Researcher: The target is the molybdopterin synthase catalytic subunit from the Bacteroidota/Chlorobiota group: MVALTLNPIDIEAVVAKLITPASGGVNVFIGTTRNHSHGREVTLLEYEAFEPMAIELMGDLERRAHEQWPLHGVVLVHRLGKVSIGEASVVVGVSASHRKEAFEACRYLIDSLKKEVPVWKREHFADGTVEWSGENQKSQIKKQNKSKSEIKN

The starting design is a 65-residue minibinder: MEEIIELELKKYRITVIRRDDDIDIILQREGGPKETQRFRKSDRDELDRGEAVLRVLLRMVRRQQ

Predicted structure:
């Protein structure tokens, strides 16, 4: 299942979709909204996407995951619009017979989603400023922020 | 100045026209209509929004290769 939603992600529903009688391993990644970015305090994120393109590319990721691992279920959900601190912006879930495939596929899906799906965001900072940024913490942070970029996830 | 950037991503052809005061992004899926988004300097934050979108598209192209 792939989805873009303006509503809070129902994580319990995601887990329920992944649990099947044949599944011995369920893995879920939850990307939450942190209160800081690049040394500045963040109060809110707003996500946008090319929605038809994003859905098609998320479906392509789901298909590629099934080609690489014998999975029972795959869920990719990204939230659009305003996301408050501590709320989930993205949920990736997989189910498989055993935990190894579930861990590997879940990692593959979240890493690939952040690199390949056209999602961008506006960051609202505590000082009242707002800034647009590309998803995946771009190459434009090239002078002195390598460790901060890595912390953001 | 005017830059024209032509990108291909899966079934999409994307034309970005980047000017001093505007960014136009023309998105066309194979067999589909053109969809145009314009980001104008006169609209608050819109050029920054267009630059962020362009950065996303360029990263996706680099990943494709």

What does the site look like?

Modeller: The binder's strands meet target Phe50, Met53 and Glu56, while its helix lies across target Glu48, Pro118, Trp120 and Trp132. All structures and effects here are computed predictions, untested by experiment. Each variant is compared with the reference, the best design so far, beginning with the starting sequence.

Researcher: What happens with Y12L and L27I in the strands, plus D45N in the helix?

Modeller: Predicted affinity is much lower. In the reference, binder Tyr12 rests on target Met53 and hydrogen-bonds to Glu56, and binder Leu27 contacts target Phe50. Leucine cannot supply that hydrogen bond, but the variant has no reliable modelled position, and no single swap can be blamed.

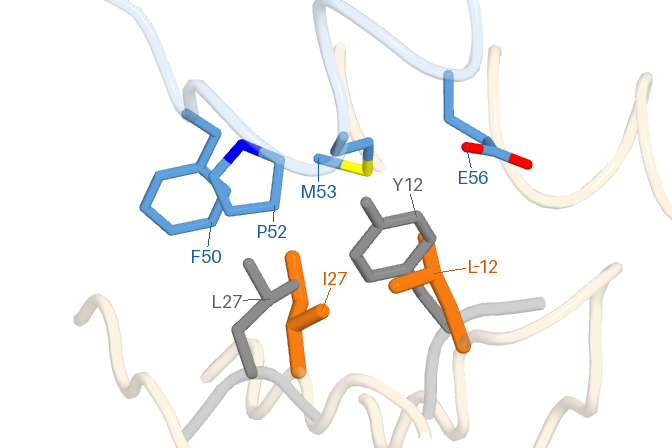
Y12L and L27I near target Phe50, Met53 and Glu56, with old side chains gray, new ones orange and target residues blue. Here and below, any dashes link polar atoms that lie close in one sampled model; some don't hold up in repeat predictions, and the text doesn't count them.

Researcher: And D45V alone?

Modeller: It is expected to hurt. Binder Asp45 only grazes target Arg122, Val130 and Trp132, and the valine variant cannot be placed with confidence. Losing a negative charge near Arg122 may matter, though such light contacts make that a tentative inference.

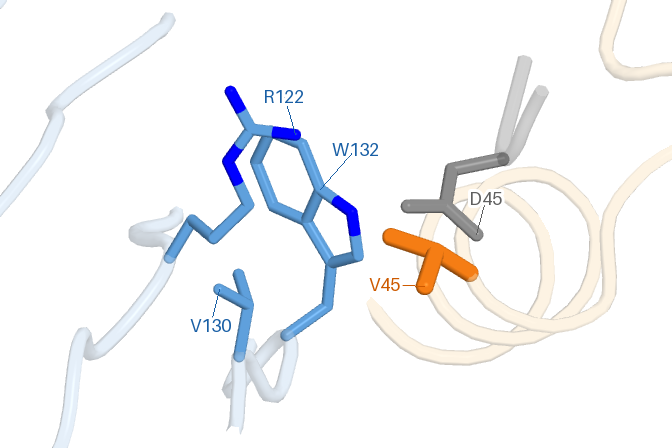
D45V beside target Arg122, Val130 and Trp132.

Researcher: What about R49D, a turn along the helix?

Modeller: That is a far poorer predicted binder. Binder Arg49 forms a salt bridge with target Glu48 and lies against Trp132. The variant's placement is uncertain, but aspartate is shorter and would presumably repel the glutamate.

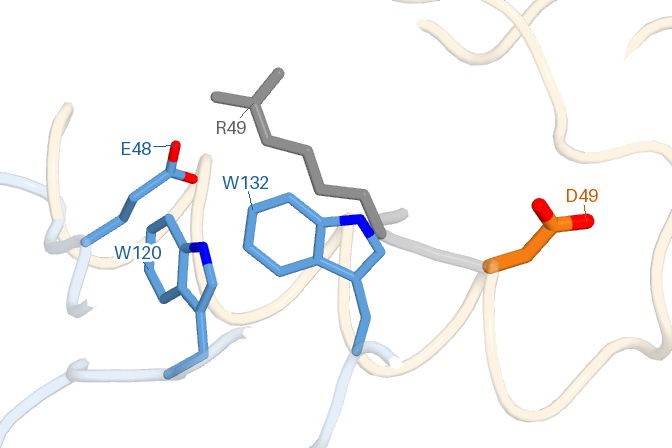
R49D, overlaid on the reference pose, with target Glu48, Trp120 and Trp132.

Researcher: How does R29L in the third strand fare?

Modeller: Predicted affinity is lower. Binder Arg29 makes a salt bridge with target Glu56, which leucine hardly reaches. Binder Leu27 gains contact with target Met53, but that apparently does not make up for the weaker engagement of Glu56.

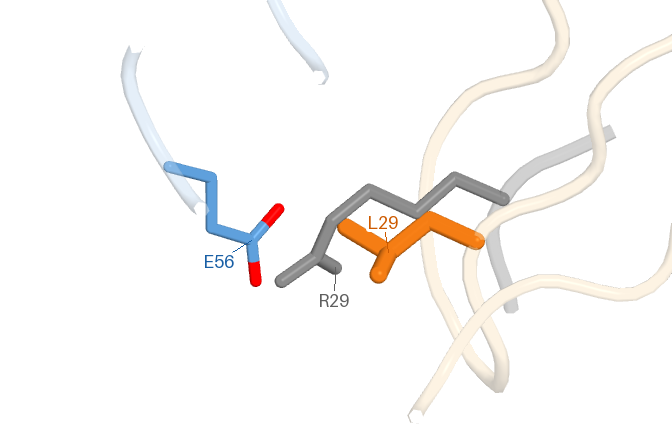
R29L next to target Glu56.

Researcher: Suppose the helix takes L57R, M60I and R63A together.

Modeller: The combination is expected to hurt badly. In the reference, binder Leu57 touches target Phe50, binder Met60 sits against target Glu116 and Pro118, and binder Arg63 has no lasting partner. No dependable arrangement emerges for the variant. Putting a charge into a hydrophobic contact is a plausible cost, but the swaps are not separated.

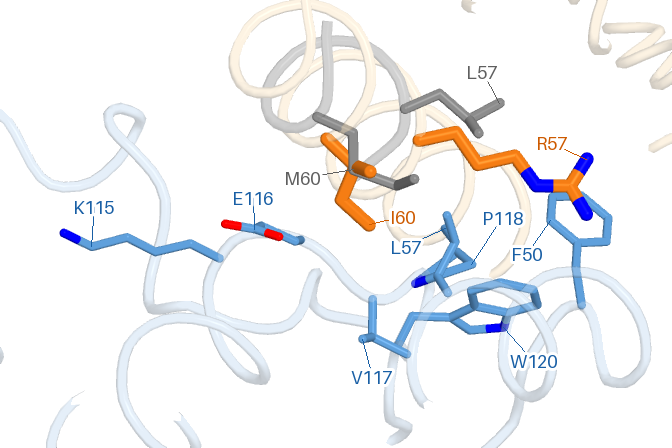
L57R and M60I, overlaid on the reference pose, near target Phe50, Glu116 and Pro118.

Researcher: What does an aromatic swap, R49Y, do?

Modeller: It lowers predicted affinity sharply. Tyrosine could in principle lie against target Trp132, as arginine does, but it has no positive charge for Glu48. That explanation is an inference, since the modelled complex is too uncertain to show new contacts.

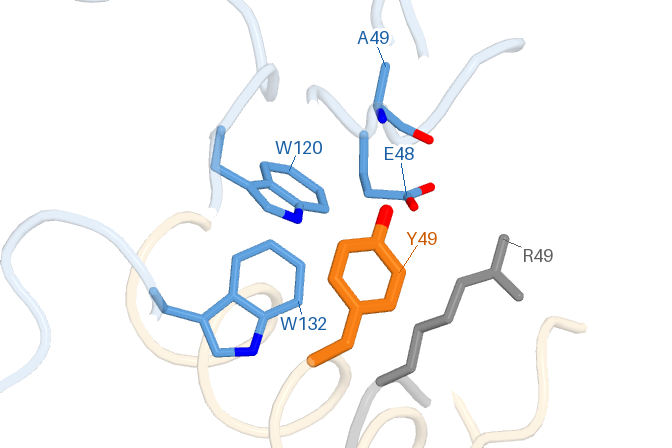
R49Y among target Glu48, Trp120 and Trp132.

Researcher: And L27V, in the third strand?

Modeller: This is a better predicted binder, and it becomes the reference. Valine keeps leucine's contact with target Phe50. Elsewhere, binder Ile14 now reaches target Met53, and binder Arg63 hydrogen-bonds to target Ser112. Valine is smaller and well suited to strands, so it may let the binder settle more comfortably.

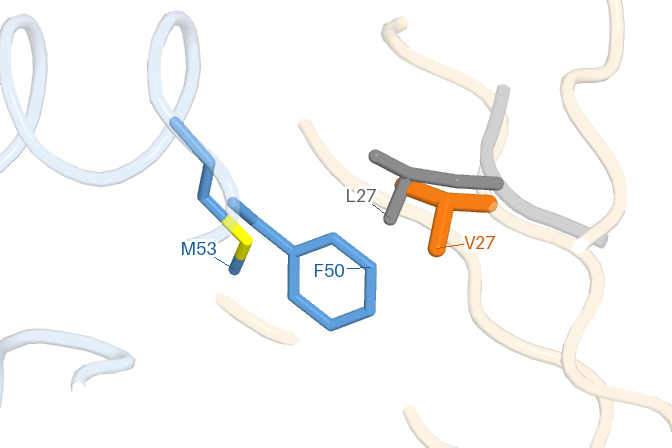
L27V with target Phe50 and Met53.

Researcher: What comes of adding R18F and Q37K in the strands and R55N in the helix?

Modeller: Predicted affinity is higher, and all three are carried forward. Binder position 18 has no stable target contact either way. Binder Gln37 only brushes target Phe50, whereas Lys37 lies against both Phe50 and Trp120, as lysine's long hydrocarbon stem allows. At binder position 55, a faint touch on target Trp132 gives way to packing against Gln137.

The binder also shifts. Its Lys10 gains a salt bridge to target Glu116, and its Ile25 and Val27 gain target Phe50 and Met53, respectively. The recent Ile14 and Arg63 contacts disappear, as does a hydrogen bond from binder Arg59 to the backbone of target Lys114. No one swap can take the credit.

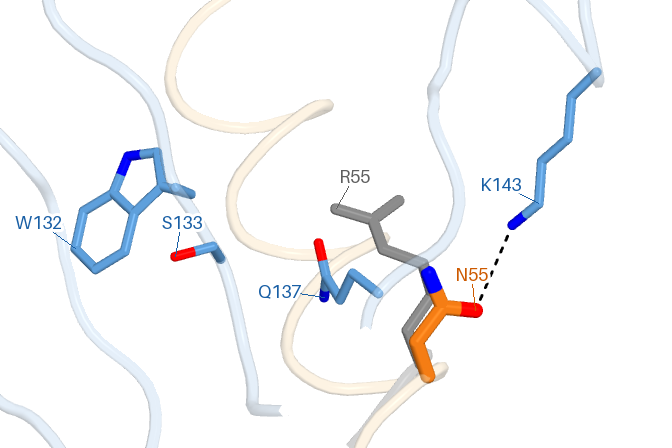
R55N near target Trp132, Ser133 and Gln137.

Researcher: How about L57F in the binder's helix?

Modeller: Predicted affinity is about the same, so leucine stays. Phenylalanine retains the contact with target Phe50 and adds Met53 and Pro118. There seems to be room for a ring, but touching more residues brings no clear benefit.

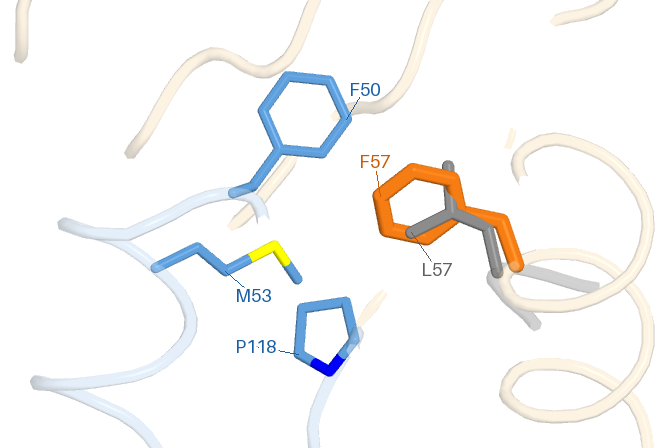
L57F beside target Phe50, Met53 and Pro118.

Researcher: And L9Y in the first strand?

Modeller: That swap is expected to help, and it joins the reference. Binder Leu9 contacts target Met53. Tyrosine keeps that contact, extends to target Leu57 and hydrogen-bonds to the backbone of target Glu116. The likely advantage is that its ring covers nonpolar surface while its hydroxyl finds a polar partner.

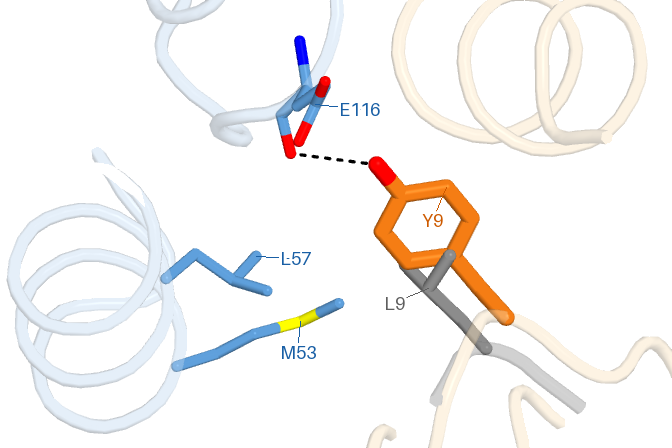
L9Y with target Met53, Leu57 and Glu116.

Researcher: What does R49L do in this background?

Modeller: It makes a much poorer predicted binder. The binder adopts a different pose, with leucine against target Trp120 and Trp132. A hydrogen bond from its backbone to target Glu48 replaces the salt bridge. Together with the aspartate and tyrosine variants, this suggests that packing cannot substitute for positive charge here.

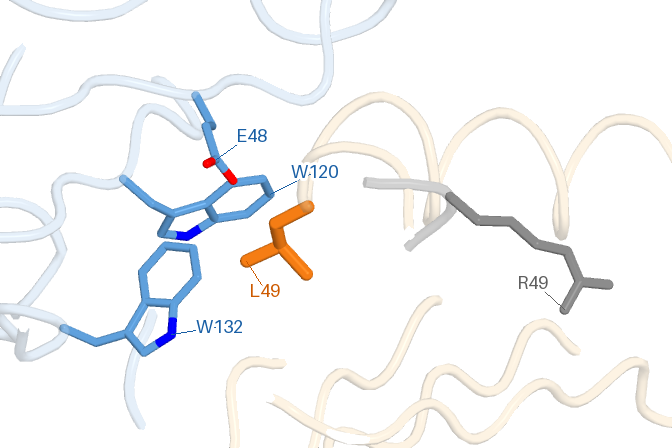
R49L, with the old binder overlaid on the new pose, near target Glu48, Trp120 and Trp132.

Researcher: What about V53I, in the middle of the helix?

Modeller: Predicted affinity hardly moves, and valine is kept. Both side chains nestle against target Phe50 and Trp120. The extra carbon appears tolerable, although binder Val56 loses its contact with target Pro118.

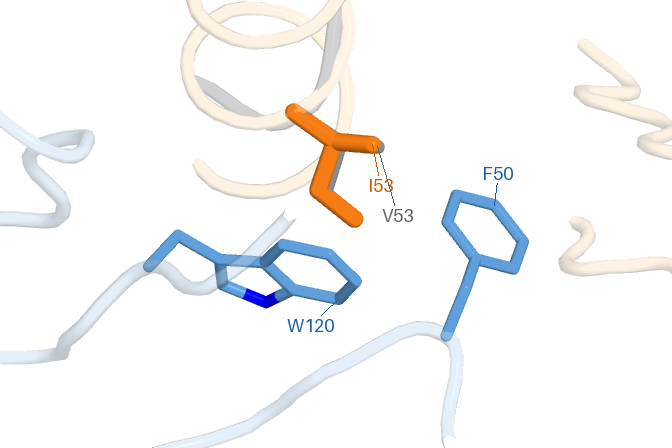
V53I beside target Phe50 and Trp120.

Researcher: And R59G, farther along?

Modeller: It is expected to be neutral and is not adopted. Binder Arg59 hydrogen-bonds to the backbone of target Glu135, while glycine makes no persistent contact. Binder Arg63 picks up a hydrogen bond to the backbone of target Lys115, which may compensate.

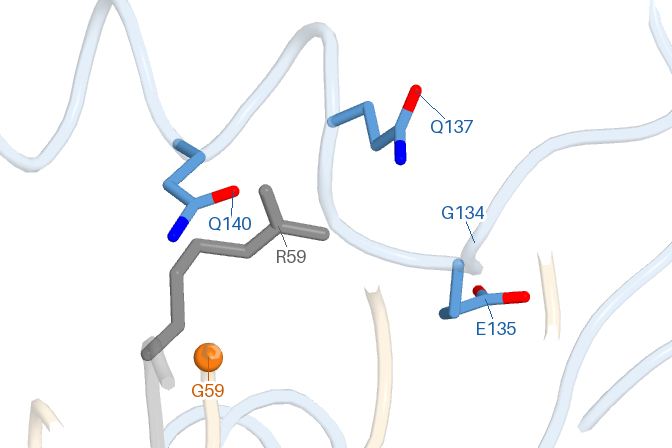
R59G near target Gly134, Glu135 and Gln137.

Researcher: What if R29M in the third strand comes with R49K and M60A in the helix?

Modeller: The result is a comparable predicted binder, so the reference stands. Binder Met29 loses arginine's salt bridge but still leans on target Glu56, which leucine scarcely does. Binder Lys49 preserves the bridge to target Glu48 and the Trp132 contact, and adds Trp120. Binder Ala60 gives up methionine's packing across target Glu116, Val117 and Pro118, only skimming Lys115 and Pro118.

Other contacts rearrange, with binder Leu57 moving from target Phe50 to Pro118. The outcome fits a need for positive charge at binder position 49, though gains and losses among the swaps could cancel.

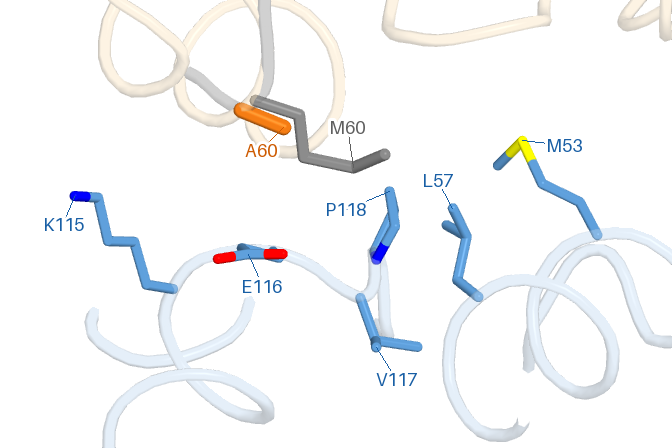
M60A with target Lys115, Glu116, Val117 and Pro118.

Researcher: How does D48G in the binder's helix compare?

Modeller: Little change in affinity is predicted, and aspartate remains. Either residue makes only glancing contact with target Trp132, so there may be little to lose. Binder Glu35 drops its hydrogen bond to the backbone of target Glu51 without evident cost.

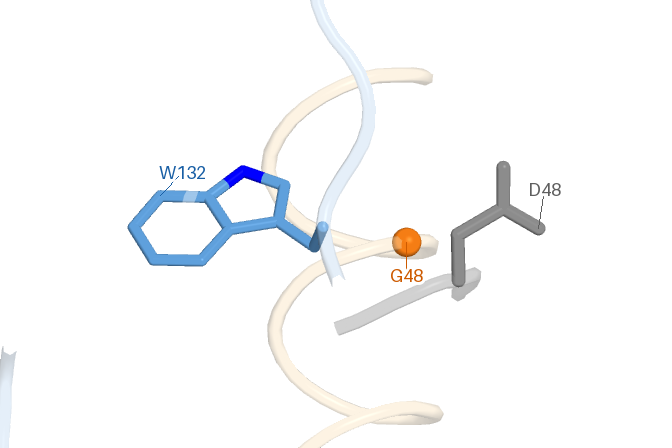
D48G next to target Trp132.

Researcher: And E35D in the fourth strand, with L58F and R63L in the helix?

Modeller: Predicted affinity stays roughly level, and none is carried forward. The shorter binder Asp35 still touches target Phe50 but loses Pro52 and the hydrogen bond to the Glu51 backbone. Binder Phe58 lacks leucine's contact with target Lys148, while binder Leu63 meets target Lys115 as arginine does. The lost contacts seem dispensable, at least in this combination.

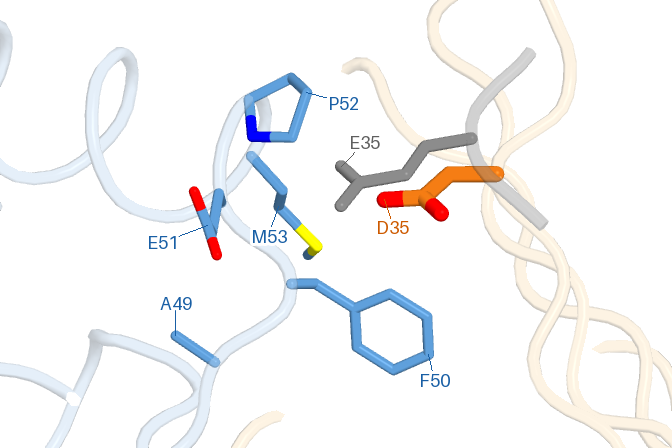
E35D near target Phe50, Glu51 and Pro52.

Researcher: Which design is best overall?

Modeller: The one carrying L9Y, R18F, L27V, Q37K and R55N, a far better predicted binder than the start, with a confidently modelled interface: MEEIIELEYKKYRITVIFRDDDIDIIVQREGGPKETKRFRKSDRDELDRGEAVLNVLLRMVRRQQ

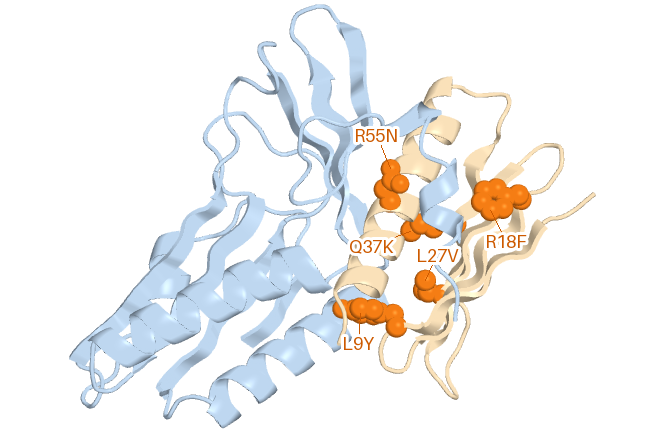
The final complex, with the target pale blue, the binder pale orange and side chains that differ from the start as orange spheres.

Researcher: What does this target want from a binder?

Modeller: The predictions favor nonpolar coverage of target Phe50, Met53 and Trp120, shared among binder Ile25, Val27, Val53, Leu57 and probably the stem of Lys37. Valine is preferred to leucine at binder position 27, and extra bulk at 53 or 57 offers no clear gain. Binder Tyr9 and Tyr12 both combine packing on target Met53 with a hydrogen bond, though only Tyr9's benefit is isolated.

Around that patch, they favor a long, positive side chain at binder position 49, pairing with target Glu48 beside Trp132, and one at 29 long enough to reach target Glu56. Binder Asp45 is also worth keeping: in the final model it forms a salt bridge with target Arg122 and hydrogen-bonds to Trp132. Binder positions 48 and 59 look permissive. The changes to avoid are an acidic or uncharged residue at 49, leucine at 29, valine at 45 and, less certainly, a charge at 57 facing target Phe50.